# Design review: a minibinder against a Thermoplasmatales transcription regulator

The target is a metal-dependent transcription regulator from unclassified Thermoplasmatales; the chain shown may be one domain of it.

Target sequence: MLNTITLTRKERDCLVLIGDNAASDFPLRLVEVANSLGIKSPTALNLVKRLVSKGMLLREHGMLVLSAEGKEEYARIIESHRVIETLMTRNGVDLDDACRLSCNLDFIIDETAVNSIFNQLGKPKSCPHGKKIEVV

Starting binder sequence: TRREAARALIQRLYDRYRRYRREYRRDTDDDRDTRRDTDDDTDDDDDNDTDDDNDNDNDTAYLDLRIEERAFYYFLRLLWKFLA

Here is the predicted structure of the unmutated complex.
């Protein structure tokens, strides 16, 4: 329904890879996505097609960029990741483990839950990696 | 109350995860342990090459789901301790 885009872990990894590249002058091509994710090109094509179908990516002339909705989802995942990491490290989880666990969770945990956790943490300004947390 | 709010959040997340797992089964065609022969049968002359390649992504996908599930339940336990 509204705001109920569901991604798999591999779709999340693909979205984040392309989103991380947005500051670069050179959009990624399918082969580069496949190589970076460690998967075969036909598998990467299926991931990309699903993300296009879900409204997250645009594919033009072999180049891959986030749609407007994809940029919103990317930002939501990044903020979710940073909030979850902060919760875990404040509760004694080693930083490397917190990062790894957060990658499994950040695309699943919805913004209502993220906002509640963020507020209960005292609205921290940065994550354990020193990155800004910009919620709401 | 504080405990009631925490329980509601935990239940919300649990219900969200259950829905994600149902949708995961319906959405995954390249992450599932589907034999490549459905694609290769039409494009490839060699049907006997249906054995897994050396890099079998199917086993990784099943292990990833188990790891993901453990991470989620661990997260719920951690969250309960934090909120309660």
């Amino acid at each position: 329904m509204l705001n109920t885009i569901t991604l798999t872990r591999k779709e999340r990894d693909c979205l984040v890879l392309i989103g991380d590249n947005a500051a670069s002058d050179f959009p990624l091509r399918l082969v580069e996505v496949a190589n970076s994710l460690g998967i075969k090109s036909p598998t990467a094509l299926n991931l990309v097609k699903r993300l296009v179908s879900k409204g997250m990516l645009l594919r033009e002339h072999g180049m891959l960029v986030l749609s407007a909705e994809g940029k919103e989802e990317y930002a939501r995942i990044i903020e979710s990741h940073r909030v979850i990491e902060t919760l875990m490290t404040r509760n004694g989880v080693d930083l490397d483990d917190a990062c790894r666990l957060s990658c499994n969770l950040d695309f699943i945990i919805d913004e209502t839950a993220v906002n509640s956790i963020f507020n209960q943490l005292g609205k921290p300004k940065s994550c354990p990696h020193g990155k800004k947390i910009e919620v709401v | 109350t504080r405990r009631e709010a925490a329980r509601a959040l935990i239940q919300r997340l649990y219900d969200r995860y259950r829905r994600y797992r149902r949708e995961y089964r319906r959405d995954t065609d390249d992450d599932r342990d589907t034999r490549r022969d459905t694609d290769d049968d039409t494009d490839d002359d060699d049907d006997n090459d249906t054995d897994d390649d050396n890099d079998n992504d199917n086993d990784t996908a099943y292990l990833d789901l188990r790891i993901e599930e453990r991470a989620f339940y661990y997260f719920l336990r951690l969250l309960w301790k934090f909120l309660a």

Both the structures and the changes in binding described here are computed predictions; none has been measured.

## Trial 1: p.Leu13Phe

The replacement p.Leu13Phe, in the binder's first helix, scored below the parent sequence, which here was the starting design. Predicted binding was plainly reduced, and Leu13 stayed.

In the parent, Leu13 sat against the target's Ile109 and Ala113. Phe13 kept Ile109 but exchanged Ala113 for Ile108, and the whole binder shifted in the model. Elsewhere, binder Asp27 came to rest on target Thr8. A likely reason is size: the bulkier phenyl ring may not fit where leucine sat beside the small Ala113.

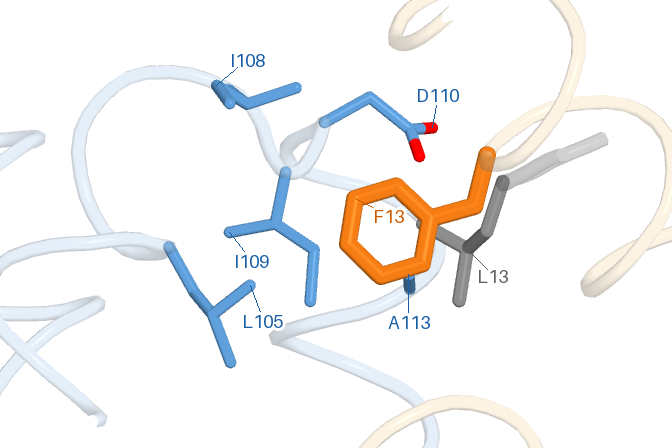
Close-up of p.Leu13Phe, with the old side chain in gray, the new one in orange and target residues Leu105, Ile108, Ile109, Asp110 and Ala113 in blue. The close-ups each come from a single predicted structure, whose polar contacts are dashed; the text counts only contacts that most of the models share.

## Trial 2: p.Asp27Thr

The replacement p.Asp27Thr, further along helix 1, scored above the parent sequence. Predicted binding was plainly improved, so Thr27 was carried forward.

Asp27 had formed a salt bridge with the target's Lys54. Thr27 cannot do that; it rested against target Thr8 instead. The result suggests that this salt bridge was worth little. Charged groups must give up water to pair, and a small neutral side chain beside Thr8 may avoid that cost.

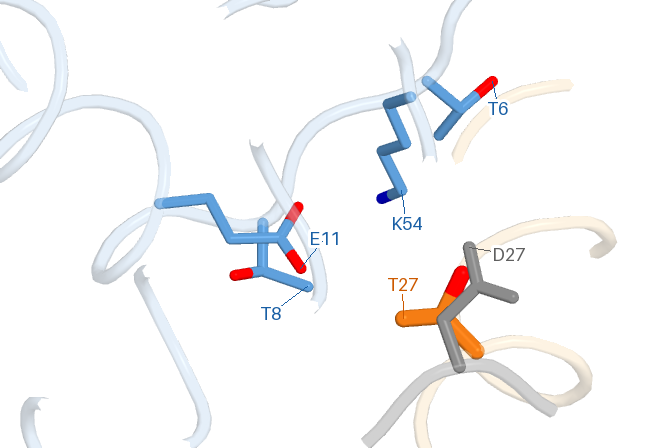
Close-up of p.Asp27Thr, with target residues Thr6, Thr8, Glu11 and Lys54.

## Trial 3: p.Tyr20Phe

With p.Tyr20Phe in helix 1, predicted binding was much weaker than for the parent sequence, and the replacement was dropped.

Tyr20 lay against the target's Thr6, Phe107 and Ile108. The replacement removes only a hydroxyl group and keeps the aromatic ring, yet the model could no longer place the binder reliably, so there are no new contacts to compare. Tyr20 had no listed hydrogen bond to lose. The contacts therefore do not explain so large a drop.

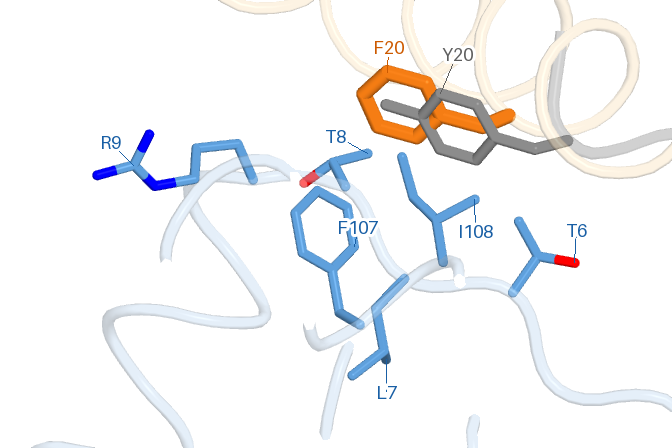
Close-up of p.Tyr20Phe, with target residues Thr6, Leu7, Thr8, Arg9, Phe107 and Ile108.

## Trial 4: p.Arg16Lys, p.Asp52Asn and p.Tyr74Glu

Together, p.Arg16Lys in helix 1 and p.Asp52Asn and p.Tyr74Glu in helix 2 scored far below the parent sequence. None was kept.

Arg16 had hydrogen-bonded to the backbone of target Ile108 and lain against that residue. Lys16 still touched Ile108 and reached Asp110, but lost the hydrogen bond. Position 52 had no steady contact before or after. Tyr74 had sat on the target's Val93 and Leu101, whereas Glu74 held neither.

The binder also shifted: Arg12 left Thr112 and Leu79 left Leu87, while Glu68 moved onto Arg9. A negative charge facing greasy Val93 and Leu101 is a plausible cause, though the trial does not separate the three replacements.

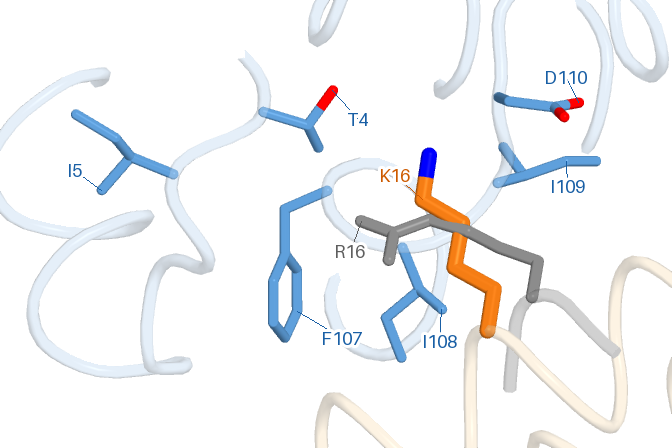
Close-up of p.Arg16Lys, with target residues Thr4, Ile5, Phe107, Ile108, Ile109 and Asp110.

## Trial 5: p.Asp49Pro, p.Tyr74Phe and p.Phe75Trp

The helix 2 replacements p.Asp49Pro, p.Tyr74Phe and p.Phe75Trp were tried together. Predicted binding was strongly reduced, and the parent sequence stood.

Before the change, Asp49 touched target Pro42, Tyr74 covered Val93 and Leu101, and Phe75 was buried among Ile84, Leu87, Met88, Leu105, Ile109 and Ile117. Afterwards the model offered no trustworthy placement for any of them. Proline is a poor fit inside a helix, so p.Asp49Pro may have disturbed the fold, but the larger tryptophan in a crowded pocket could equally be at fault.

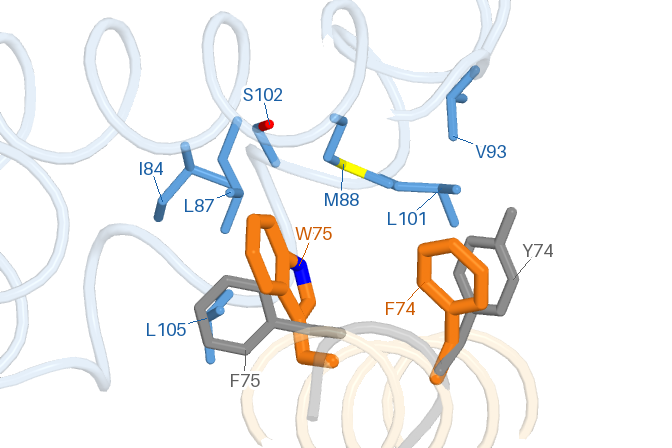
Close-up of p.Tyr74Phe and p.Phe75Trp, with target residues Ile84, Leu87, Met88, Val93, Leu101, Ser102 and Leu105.

## Trial 6: p.Tyr20Gln and p.Asp31Glu

The pair p.Tyr20Gln and p.Asp31Glu, both in helix 1, scored far below the parent sequence and was not adopted.

Tyr20's packing against target Thr6, Phe107 and Ile108 disappeared; Gln20 instead hydrogen-bonded to the backbone of Leu7. Asp31 had a salt bridge with target Arg50, while Glu31 only grazed Lys10 and Thr43. The pose moved, costing Leu9 its contact with Ser116, Arg12 its contact with Thr112 and Leu13 its contact with Ala113. Ala71 gained Leu101.

One hydrogen bond probably did not repay the loss of an aromatic ring against Phe107 and Ile108. The lost salt bridge may have added to the damage.

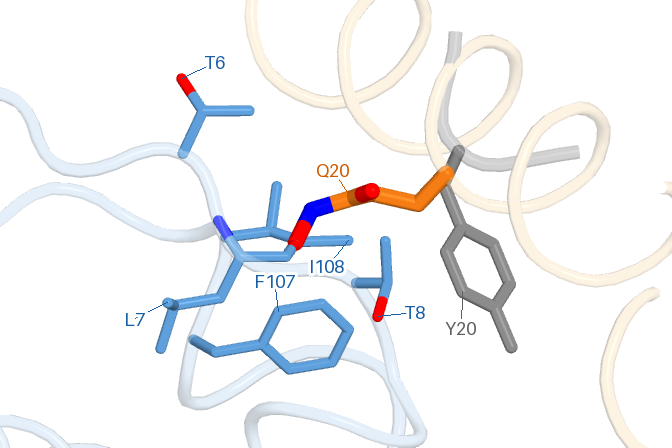
Close-up of p.Tyr20Gln, with the old binder laid onto the new pose and target residues Thr6, Leu7, Thr8, Phe107 and Ile108.

## Trial 7: p.Arg16Lys, p.Asp64Glu and p.Leu83His

This trial joined p.Arg16Lys in helix 1 to p.Asp64Glu and p.Leu83His in helix 2. Predicted binding was much weaker, and the parent sequence was retained.

Arg16 had its hydrogen bond to the backbone of target Ile108, Asp64 made only slight contact with Lys10, and Leu83 lay on Gln120 near the end of helix 2. The model lost a dependable pose, so the new side chains cannot be judged by their contacts. Swapping greasy Leu83 for polar histidine is one possible cause, but no replacement was isolated.

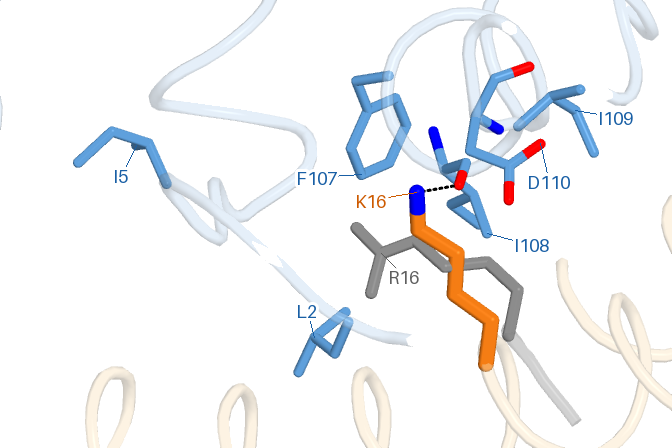
Close-up of p.Arg16Lys, with target residues Leu2, Ile5, Phe107, Ile108, Ile109 and Asp110.

## Trial 8: p.Leu13Val and p.Leu79His

Combining p.Leu13Val in helix 1 with p.Leu79His in helix 2 gave a score far below the parent sequence. Both leucines stayed.

Leu13 packed on target Ile109 and Ala113, and Leu79 on Leu87 and Ile117. With both replaced, no reliable pose emerged. Polar histidine is an unlikely match for the greasy surface of Leu87 and Ile117, which may explain much of the loss. The shorter valine at position 13 could also have contributed.

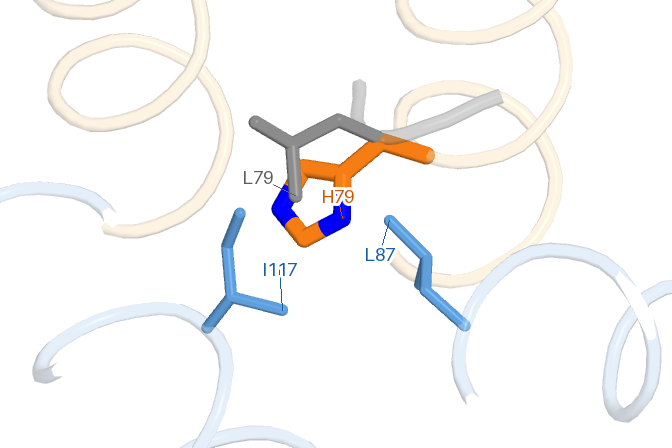
Close-up of p.Leu79His, with target residues Leu87 and Ile117.

## Trial 9: p.Tyr24Val

On its own, p.Tyr24Val in helix 1 plainly reduced predicted binding. Tyr24 remained in the parent sequence.

Both side chains rested on target Thr8, but valine is smaller and probably covers less of it. Other contacts rearranged. Arg16 moved from Ile108 to Asp110, Thr27 touched Arg50, and Asn54 formed a hydrogen bond with Thr43. Meanwhile, Leu9 lost Ser116 and Leu79 lost Leu87.

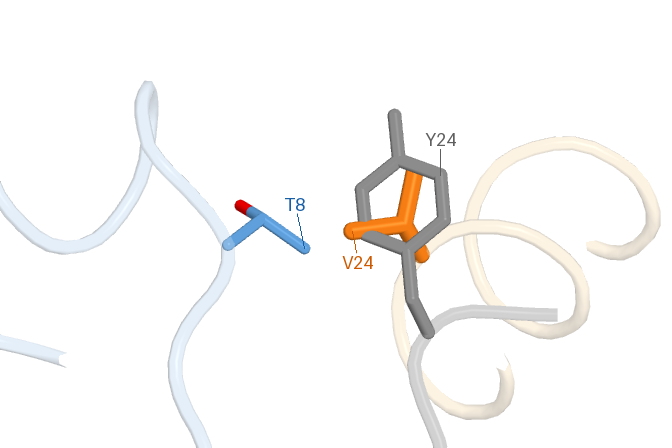
Close-up of p.Tyr24Val, with target residue Thr8.

## Trial 10: p.Ile67Ala

The replacement p.Ile67Ala, in helix 2, scored plainly below the parent sequence and was set aside.

Ile67 only brushed target Asn104, and so did Ala67. The visible differences lay elsewhere: Leu9 came away from Ser116 and Leu79 from Leu87, while Arg16 touched Asp110 but also came near the like-charged target Arg76. Alanine's smaller bulk may have let the helices settle differently, though the local contact does not show why predicted binding fell.

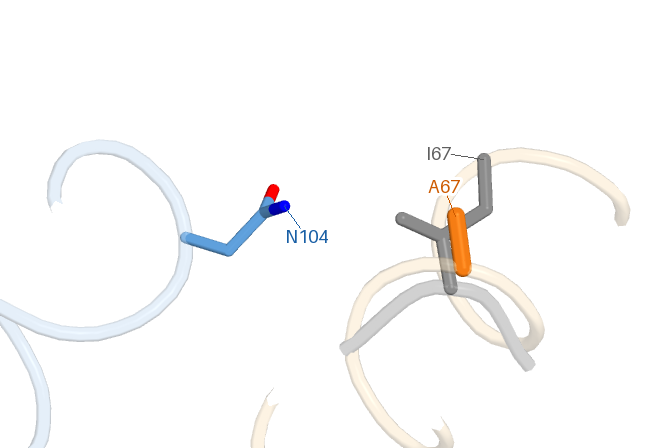
Close-up of p.Ile67Ala, with target residue Asn104.

## Trial 11: p.Glu23Ile

With p.Glu23Ile in helix 1, predicted binding was far weaker than with the parent sequence, and Glu23 was kept.

Glu23 and Ile23 both lay against target Thr6, so the contact survived while its chemistry changed. A greasy side chain is a poorer partner for polar Thr6, which may be part of the reason. Further away, Leu9 lost Ser116, Arg16 traded Ile108 for Asp110, and the salt bridge between Asp53 and target Lys40 vanished. These changes do not fully account for the size of the drop.

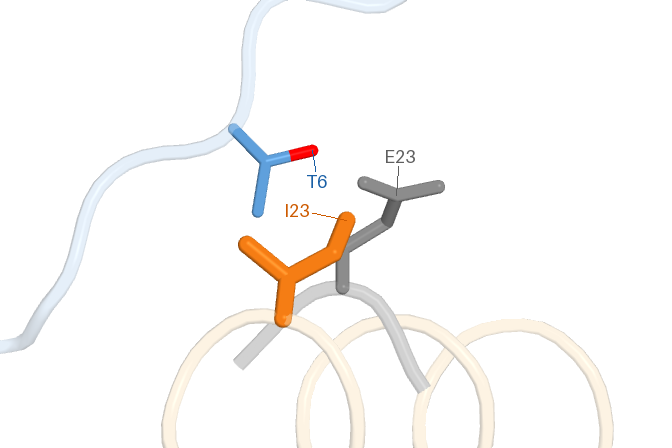
Close-up of p.Glu23Ile, with target residue Thr6.

## Trial 12: p.Thr27Tyr, p.Thr38Ser and p.Leu79Phe

Three replacements, p.Thr27Tyr and p.Thr38Ser in helix 1 and p.Leu79Phe in helix 2, together scored far below the parent sequence. None went forward.

Thr27 had rested on target Thr8, Thr38 had barely met Asn46, and Leu79 had filled the space by Leu87 and Ile117. No believable pose remained afterwards. Both new aromatic side chains are much larger than those they replaced, so crowding is a reasonable suspicion, but the trial cannot say at which position.

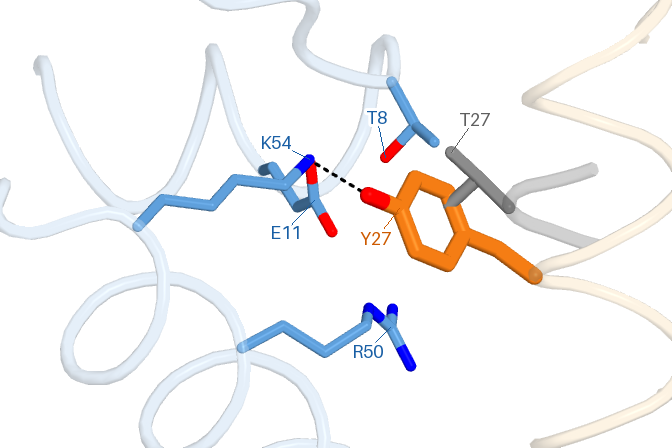
Close-up of p.Thr27Tyr, with target residues Thr8, Glu11, Arg50 and Lys54.

## Trial 13: p.Arg12His, p.Arg16Gln and p.Tyr24Val

The helix 1 replacements p.Arg12His, p.Arg16Gln and p.Tyr24Val together scored above the parent sequence. Predicted binding was plainly improved, and all three were carried forward.

Arg12 had a salt bridge with target Asp110 and a hydrogen bond to Thr112. His12 gave up Thr112 but packed on Asp110 and hydrogen-bonded to it. Gln16 left Ile108, where Arg16 had bonded to the backbone, and instead packed on Ile109 and Asp110, with hydrogen bonds to Asp110 and its backbone. Val24 still touched Thr8. Asp64 gained Arg9, and Tyr17 lost Ile108.

Since p.Tyr24Val alone had lowered the score, the gain more likely came from the shorter polar side chains gathered at Asp110. Their separate shares are unknown.

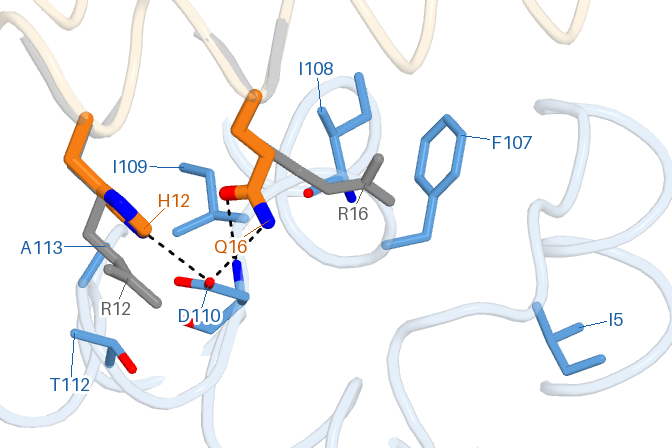
Close-up of p.Arg12His and p.Arg16Gln, with target residues Ile5, Phe107, Ile108, Ile109, Asp110, Thr112 and Ala113.

## Trial 14: p.Tyr20Phe and p.Ile67Glu

Pairing p.Tyr20Phe in helix 1 with p.Ile67Glu in helix 2 left predicted binding essentially unchanged. The parent sequence was kept.

Phe20 held the same target neighbors as Tyr20: Thr6, Phe107 and Ile108. Glu67 made firmer contact with Asn104 than Ile67 had, Glu68 gained Phe107, and Leu78 gained Leu87. The aromatic ring seems able to serve without its hydroxyl in this background, unlike in trial 3. Whether Glu67 or the altered helix 1 made the difference is not resolved.

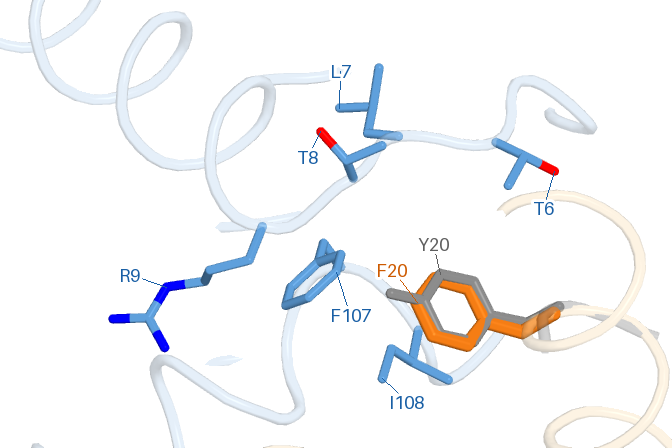
Close-up of p.Tyr20Phe, with target residues Thr6, Leu7, Thr8, Arg9, Phe107 and Ile108.

## Trial 15: p.Leu9Val, p.Val24Ala and p.Asp64Asn

The combination of p.Leu9Val and p.Val24Ala in helix 1 with p.Asp64Asn in helix 2 scored far below the parent sequence and was rejected.

Leu9 had packed on target Ala113 and Ser116; Val9 only skimmed Ser116. Ala24 lost Thr8. Asp64 had touched Arg9 and formed a salt bridge with Lys10, but neutral Asn64 kept just a faint contact with Lys10. Gains by Tyr17 at Ile108, Thr27 at Thr8 and Asp31 at Arg50 came with losses by Tyr20 at Thr6 and Asp53 at Lys40.

Smaller side chains and a missing charge probably all weakened the predicted interface, in unknown proportions.

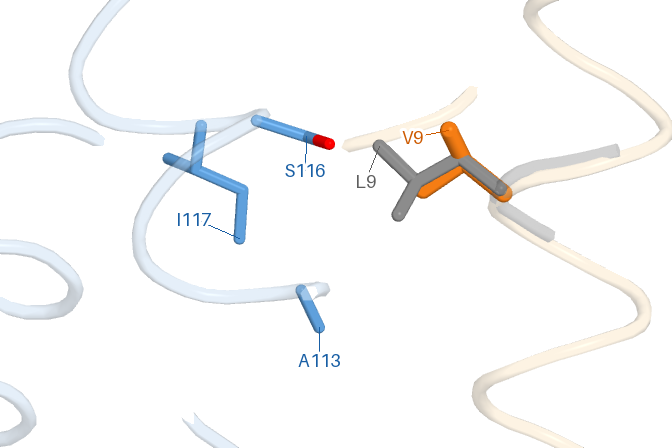
Close-up of p.Leu9Val, with target residues Ala113, Ser116 and Ile117.

## Trial 16: p.Thr50Val and p.Asp57Trp

The helix 2 pair p.Thr50Val and p.Asp57Trp scored level with the parent sequence, so predicted binding was unchanged and neither was adopted.

Position 50 made only a glancing contact with target Pro42 in both versions. Asp57 had touched Thr43 and formed a salt bridge with Arg50. Trp57 gave up that charge pairing but spread over Lys10, Thr43, Leu47 and Arg50. Its broad surface may have offset the lost salt bridge.

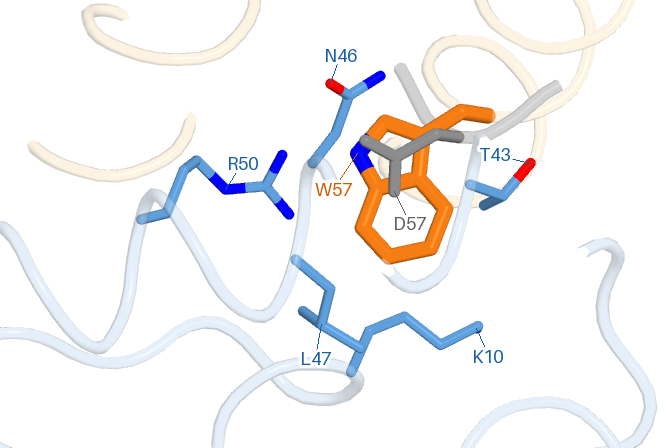
Close-up of p.Asp57Trp, with target residues Lys10, Thr43, Asn46, Leu47 and Arg50.

## Trial 17: p.Gln16Asn and p.Asp57Glu

With p.Gln16Asn in helix 1 and p.Asp57Glu in helix 2, predicted binding was plainly stronger than for the parent sequence. Both were accepted.

Asn16 kept a hydrogen bond to target Asp110 but lost the backbone bond and the packing on Ile109 and Asp110. Glu57 preserved Asp57's contact with Thr43 and its salt bridge with Arg50. Elsewhere, Glu68 reached Ile108 and Phe72 reached Ile109. Those added contacts may have outweighed what Asn16 gave up, but the trial does not show which replacement brought them.

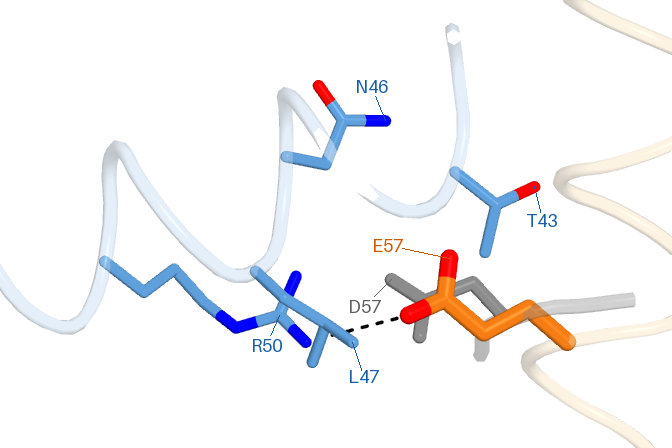
Close-up of p.Asp57Glu, with target residues Thr43, Asn46, Leu47 and Arg50.

## The final design

The sequence from trial 17 was the overall best, and its predicted binding is far stronger than the starting design's. It carries His12, Asn16, Val24, Thr27 and Glu57.

Final binder sequence: TRREAARALIQHLYDNYRRYRREVRRTTDDDRDTRRDTDDDTDDDDDNDTDDDNDNENDTAYLDLRIEERAFYYFLRLLWKFLA

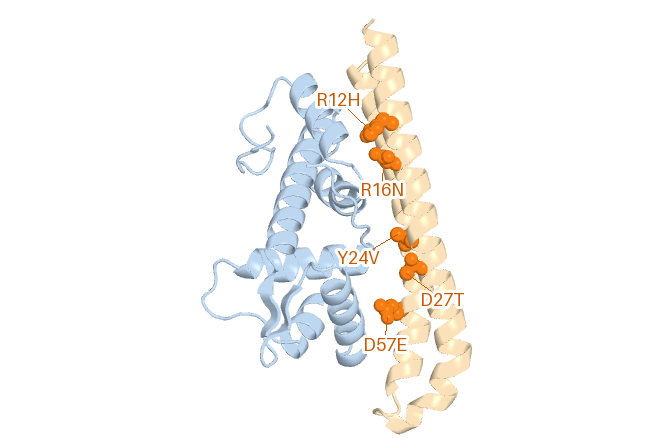
The whole final complex, with the target in pale blue, the binder in pale orange and the side chains that differ from the start as orange spheres.

## What this target wants from a binder

The predictions favor a greasy face on helix 2. Tyr74, Phe75, Leu78, Leu79, Phe82 and Leu83 cover a target surface that includes Leu87, Met88, Val93, Leu101, Leu105 and Ile117. Polar or charged replacements at 74, 79 and 83 appeared only in trials that scored far lower, though always in company. Larger aromatics at 75 and 79 also coincided with large losses.

On helix 1, leucine is the best-supported choice at 9 and 13, beside Ala113. Phenylalanine at 13 was worse by itself; the evidence against valine at either position is mixed with other changes. Position 20 favors an aromatic side chain against Phe107 and Ile108, with tyrosine the safer choice because phenylalanine's result depended on the background. Glu23 is worth keeping beside Thr6.

Near Asp110, short polar side chains at 12 and 16 look promising, with histidine and asparagine in the final design. Near Arg9, Lys10 and Arg50, acidic side chains at 64 and 57 suit the positive charge, although tryptophan at 57 was tolerated alongside another change. Not every salt bridge earns its place: threonine at 27 outscored the aspartate that paired with Lys54. Valine at 24 is acceptable in the final background, but was worse when introduced alone.